Client: Which surface of the target does this nanobody cover?

Consultant: A mostly helical face of the cation transport regulator ChaB from Alphaproteobacteria, together with its N-terminus and adjoining loops. All structures and outcomes here are computed, and none is confirmed by experiment.

Client: The target sequence is: MTFRRNTELPESVKRCLPSPAQDIYRSAFNHTWQACRSPEARQALQRERLAHKVAWAAVRRRYEPDDGGWRPKH

The starting nanobody is: EVQLVESGGGVVQPGGSLRLSCAASGFIFSDYAYAWYRQAAGIERELIASILMSGKAYYVDSVKGRFTISRDNSENTMYLQMNSLRAEDTGLYYCARAEIYSDRDLYWGQGTLVTVSS

Numbering runs sequentially along each chain, without an antibody scheme. What does the binder change Ser50→Gly do?

Consultant: Each variant is compared with the reference, the best design so far. Ser50, in CDR2, hydrogen-bonds to the backbone of target Ala41 and rests against Leu45. The variant is predicted to bind worse. Glycine keeps no steady contact, and binder Ala98 also loses target Leu45, so the serine probably helps seat this region.

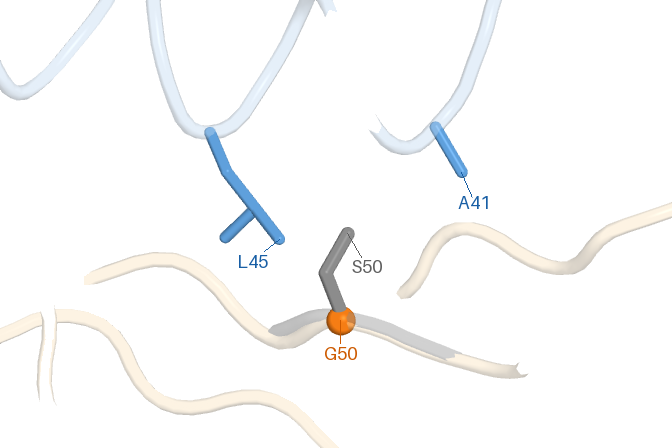
Ser50→Gly, with the old side chain in gray, the new residue in orange, and target Ala41 and Leu45 in blue. These views use one predicted model apiece and draw its polar contacts as dashes; the text counts only contacts that most of the models share.

Client: What about Ser54→Asn?

Consultant: Ser54, also in CDR2, touches target Met1. This variant is predicted to bind better and becomes the reference. Asparagine still touches Met1, while binder Leu52 gains target Ala44 and binder Ile100 gains a backbone hydrogen bond to target Lys53. Any benefit seems indirect.

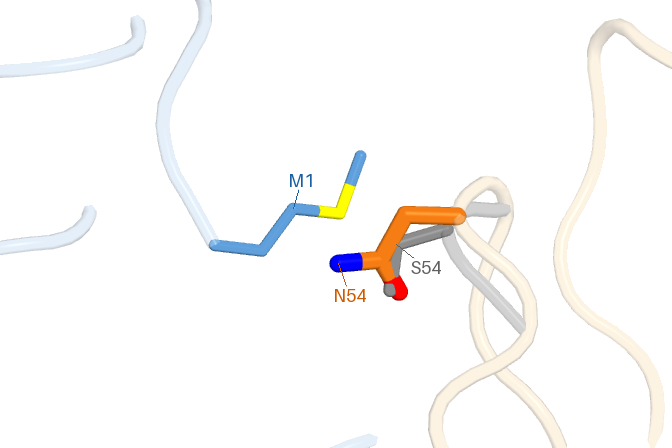
Ser54→Asn beside target Met1.

Client: And Asp31→Leu/Ile100→His?

Consultant: Asp31, in CDR1, lies against target Pro10 and Glu11, hydrogen-bonding to the backbone of Glu11 and Ser12 and to the Ser12 side chain. Ile100, in CDR3, meets target His52 and Lys53. The pair is predicted to bind far worse. No reliable pose emerges. Leucine cannot make aspartate's side-chain hydrogen bonds, but either change could be responsible.

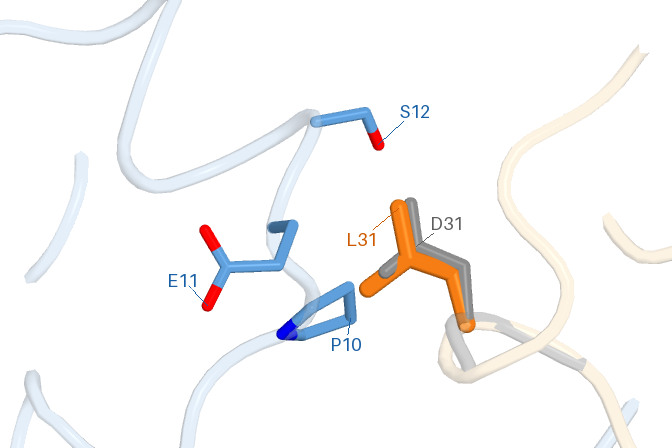
Asp31→Leu, laid onto the earlier design's pose, with target Pro10, Glu11 and Ser12.

Client: How does Ser50→Met fare?

Consultant: It replaces the serine that bonds to target Ala41 and touches Leu45, and is predicted to bind worse. Methionine contacts target Ala41, Ala44 and Leu45, but the hydrogen bond is gone. Together with glycine's result, this suggests that a small hydroxyl-bearing side chain is worth more here than added bulk.

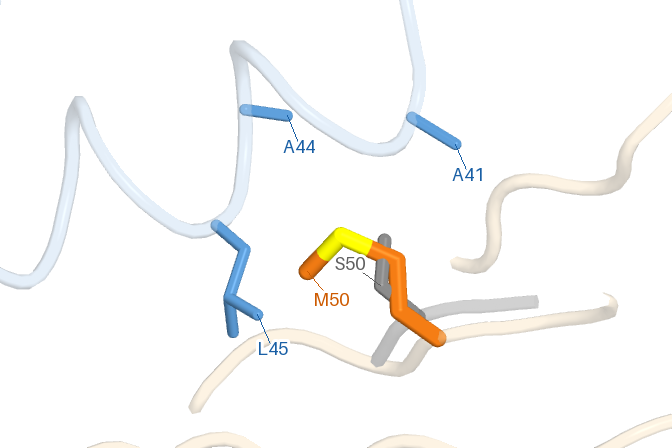
Ser50→Met with target Ala41, Ala44 and Leu45.

Client: What happens with Ala33→Ser?

Consultant: Ala33, in CDR1, only grazes target Leu45 and Glu48. Predicted binding is about the same, so alanine stays. Serine adds a hydrogen bond to Glu48, perhaps offset by losses elsewhere, including binder Ile100's bond to target Lys53.

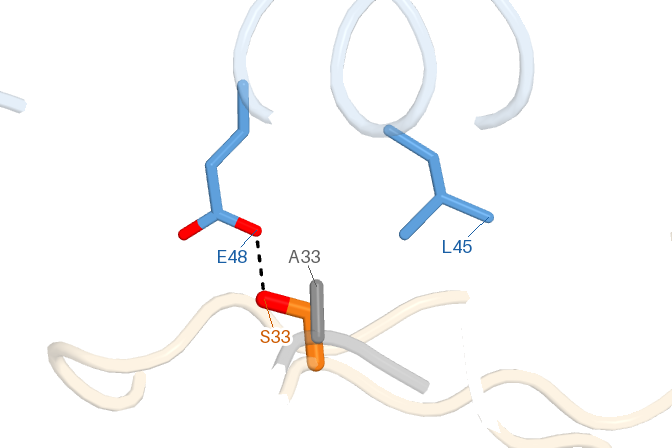
Ala33→Ser near target Leu45 and Glu48.

Client: And Glu99→Tyr?

Consultant: Glu99, in CDR3, hydrogen-bonds through its backbone to target Arg49. With tyrosine, the design is predicted to bind far worse. That bond disappears, as does the one from binder Tyr101 to target Trp56. Tyrosine has the same backbone atoms, so its bulk or the lost negative charge may be shifting the loop.

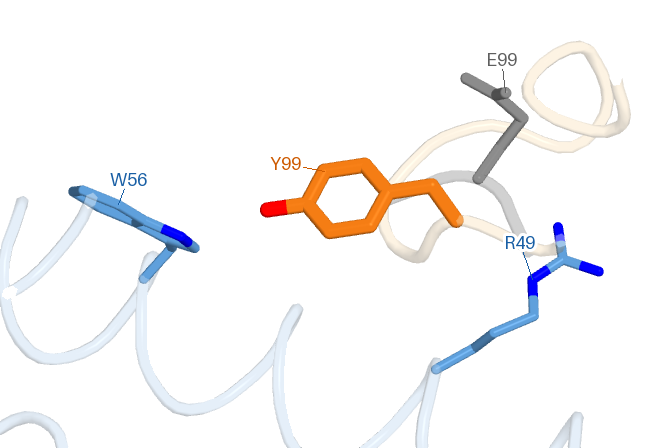
Glu99→Tyr with target Arg49 and Trp56.

Client: What does Ala98→Leu do?

Consultant: Ala98, in CDR3, touches target Leu45. The variant is predicted to bind better, and Leu98 joins Asn54 in the reference. Leucine reaches target Leu45, Glu48 and Arg49, probably filling space along their nonpolar stretches. Hydrogen bonds also appear from binder Ser102's backbone to target Arg49 and from binder Asp105 to target Gln46.

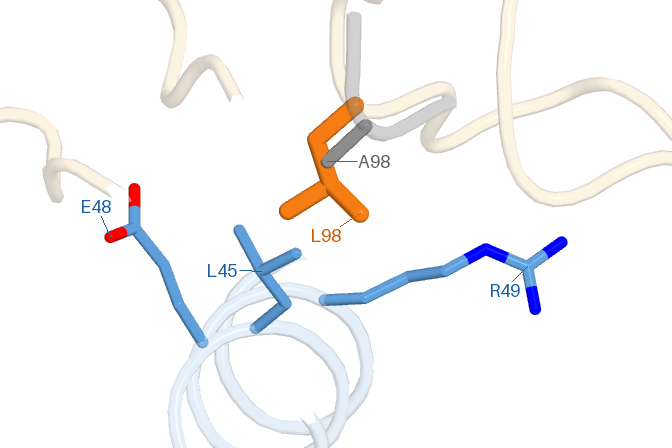
Ala98→Leu with target Leu45, Glu48 and Arg49.

Client: How about Asp31→Arg/Tyr59→Gln?

Consultant: Asp31 holds its hydrogen bonds to target Glu11 and Ser12, while Tyr59, in CDR2, just brushes target Ala41. This combination is predicted to bind far worse. Its pose is too uncertain for reading contacts. A long, positive arginine plausibly misfits the aspartate's site, though the two changes are not separated.

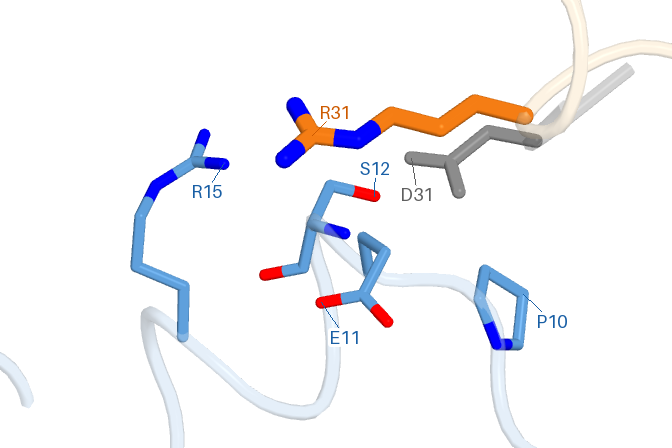
Asp31→Arg with target Pro10, Glu11, Ser12 and Arg15.

Client: And Ile100→Leu?

Consultant: In the current reference, Ile100 sits against target His52 and Lys53. The leucine variant is predicted to bind worse. It keeps His52 but loses Lys53. The two side chains are the same size, so branching probably matters.

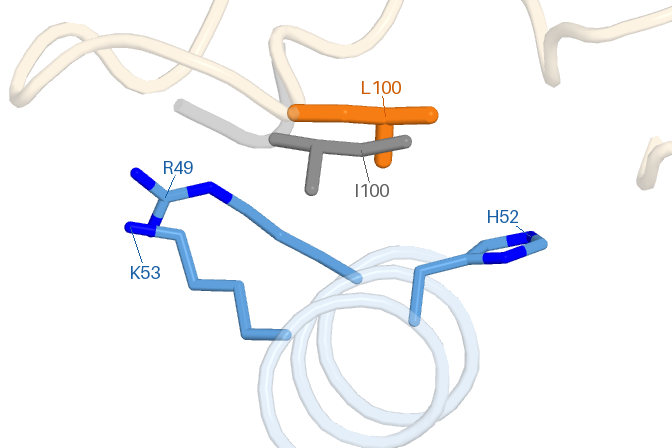
Ile100→Leu with target Arg49, His52 and Lys53.

Client: What about Asp103→Glu?

Consultant: Asp103, in CDR3, has only marginal contact with target Arg49. The variant is predicted to bind about as well, and the reference stands. Glutamate is equally peripheral, so its extra length apparently offers little.

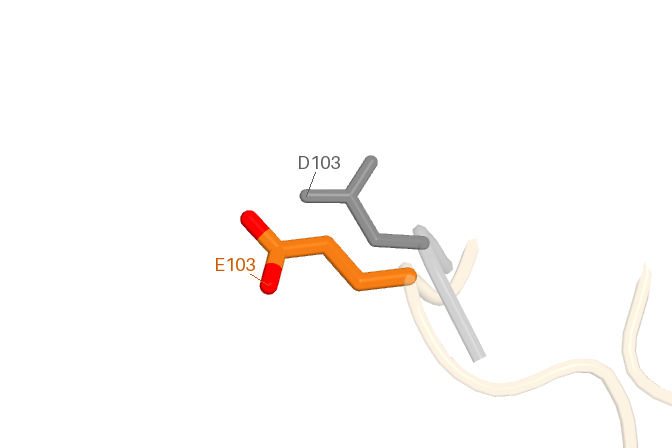
Asp103→Glu, with no target residue close enough to be drawn.

Client: What comes of Tyr34→Phe/Tyr59→Trp?

Consultant: Tyr34, in CDR1, scarcely reaches target Leu45, and Tyr59 scarcely reaches Ala41. Predicted binding is essentially unchanged, and both tyrosines stay. The new rings make equally little contact, which may explain the tolerance.

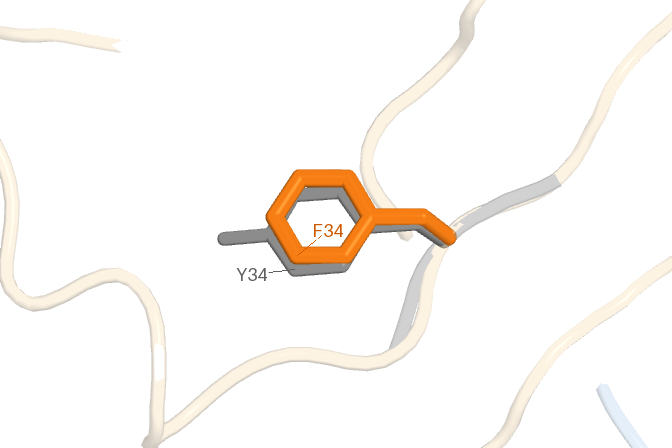
Tyr34→Phe, with no target residue near enough to show.

Client: And Asn54→Ser?

Consultant: Asn54 rests on target Met1. The reversal is predicted to bind about the same, so Asn54 remains. Serine touches Met1 too. Asparagine's earlier advantage does not show now that Leu98 is present, and the contacts do not explain why.

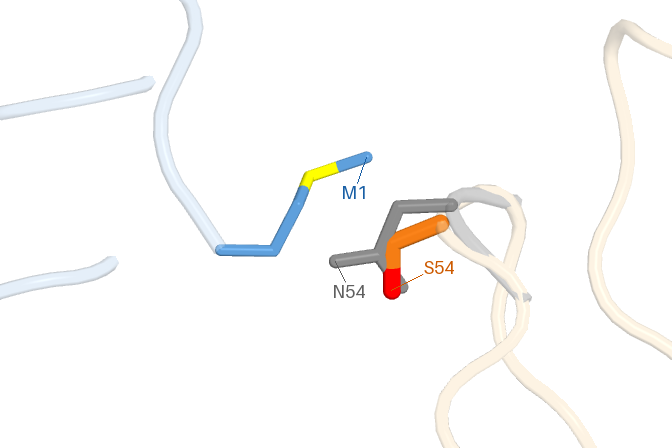
Asn54→Ser beside target Met1.

Client: How does Asp31→Ala fare?

Consultant: It removes the carboxylate that bonds to target Glu11 and Ser12, next to Pro10. The design is predicted to bind far worse. Alanine hardly reaches those residues and makes none of the hydrogen bonds. This single change isolates Asp31's importance, probably as a short acceptor for the target's backbone amides and serine hydroxyl, and that fits both earlier double changes at this position.

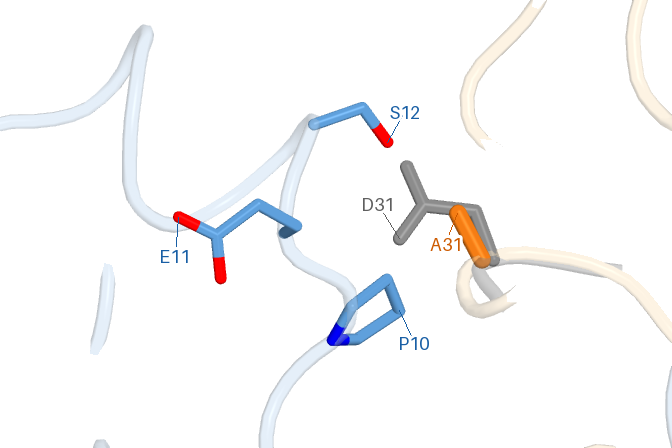
Asp31→Ala with target Pro10, Glu11 and Ser12.

Client: What about Ile100→Glu?

Consultant: Ile100 leans on target His52 and Lys53. With glutamate, the nanobody is predicted to bind far worse. It gains a backbone bond to target Arg49 but loses that packing, while binder Glu99 loses its Arg49 bond and binder Tyr101 leaves target Trp56. Despite the nearby positive charges, this spot seems to need a particular nonpolar shape.

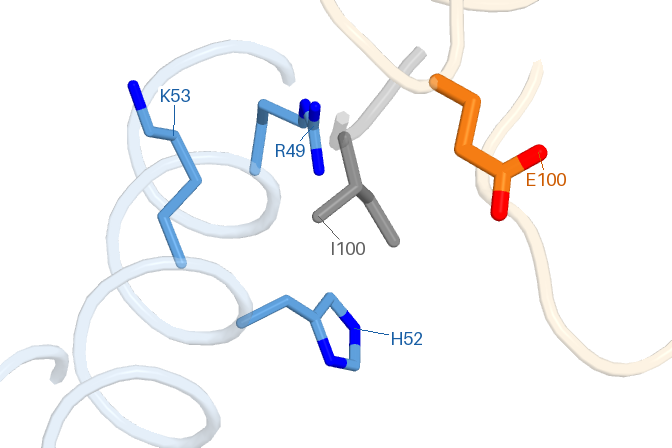
Ile100→Glu with target Arg49, His52 and Lys53.

Client: And Leu98→Arg?

Consultant: Leu98 lies against target Leu45, Glu48 and Arg49. This variant is predicted to bind far worse. Arginine still contacts Leu45 and Arg49, but brings its positive charge close to Arg49's. Repulsion may unsettle CDR3, where binder Tyr101 switches its hydrogen bond from target Trp56 to Ser12.

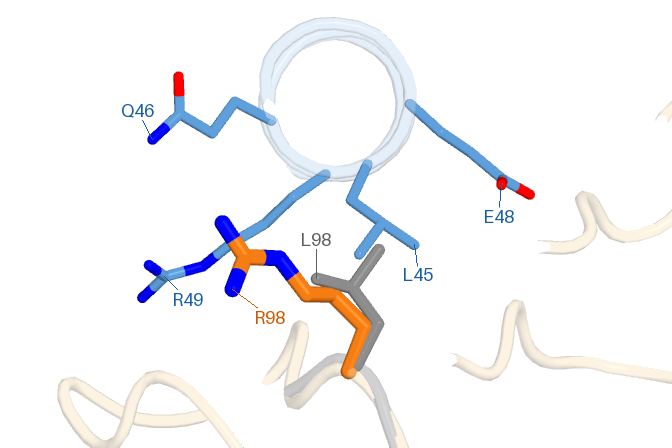
Leu98→Arg with target Leu45, Gln46, Glu48 and Arg49.

Client: What does Tyr58→Arg/Asp105→Glu do?

Consultant: Tyr58, in CDR2, covers target Pro39, Glu40, Ala41 and Ala44, and Asp105, in CDR3, hydrogen-bonds to target Gln46. The pair is predicted to bind better, and both changes enter the reference. Arg58 hydrogen-bonds to the backbone of target Ser38 and Pro39 while touching Glu40 and Ala41. Glu105 only skims target Gln46 and Arg49. Arginine suits exposed loop carbonyls, which could explain the gain, but neither change appears alone.

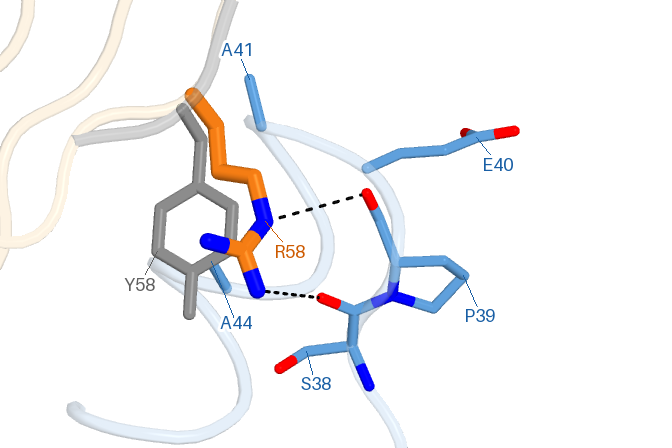
Tyr58→Arg with target Ser38, Pro39, Glu40, Ala41 and Ala44.

Client: Which design ranks highest overall?

Consultant: The one carrying Ser54→Asn/Tyr58→Arg/Ala98→Leu/Asp105→Glu, which is predicted to bind far better than the start, with a confidently modelled interface. Its sequence is: EVQLVESGGGVVQPGGSLRLSCAASGFIFSDYAYAWYRQAAGIERELIASILMNGKARYVDSVKGRFTISRDNSENTMYLQMNSLRAEDTGLYYCARLEIYSDRELYWGQGTLVTVSS

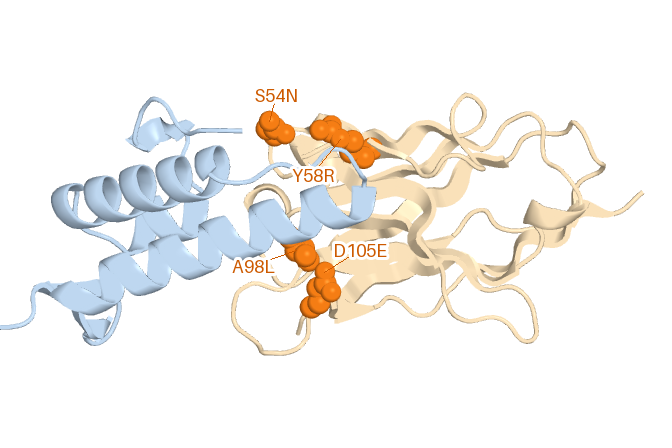
The whole final complex, with the target pale blue, the binder pale orange, and side chains that differ from the start as orange spheres.

Client: So what does this target want from a binder?

Consultant: The predictions favor short hydrogen-bonding side chains at two binder positions: aspartate at 31, facing target Glu11 and Ser12, and serine at 50, facing the backbone of target Ala41. In CDR3 they favor leucine at 98 against target Leu45 and Arg49, isoleucine at 100 against His52, and glutamate at 99, in a loop that offers its backbone to target Arg49 and its Tyr101 to target Trp56. Arg58 and Glu105 are favored as a pair. Binder Ile28, Leu47, Leu52 and Met53 supply nonpolar contact, though no variant tests them.

Binder positions 33, 34, 54, 59 and 103 tolerate conservative changes. The predictions argue against removing the side-chain hydrogen bonds at 31 or 50, placing a positive charge at 98, putting tyrosine at 99, or altering the branching or charge at 100.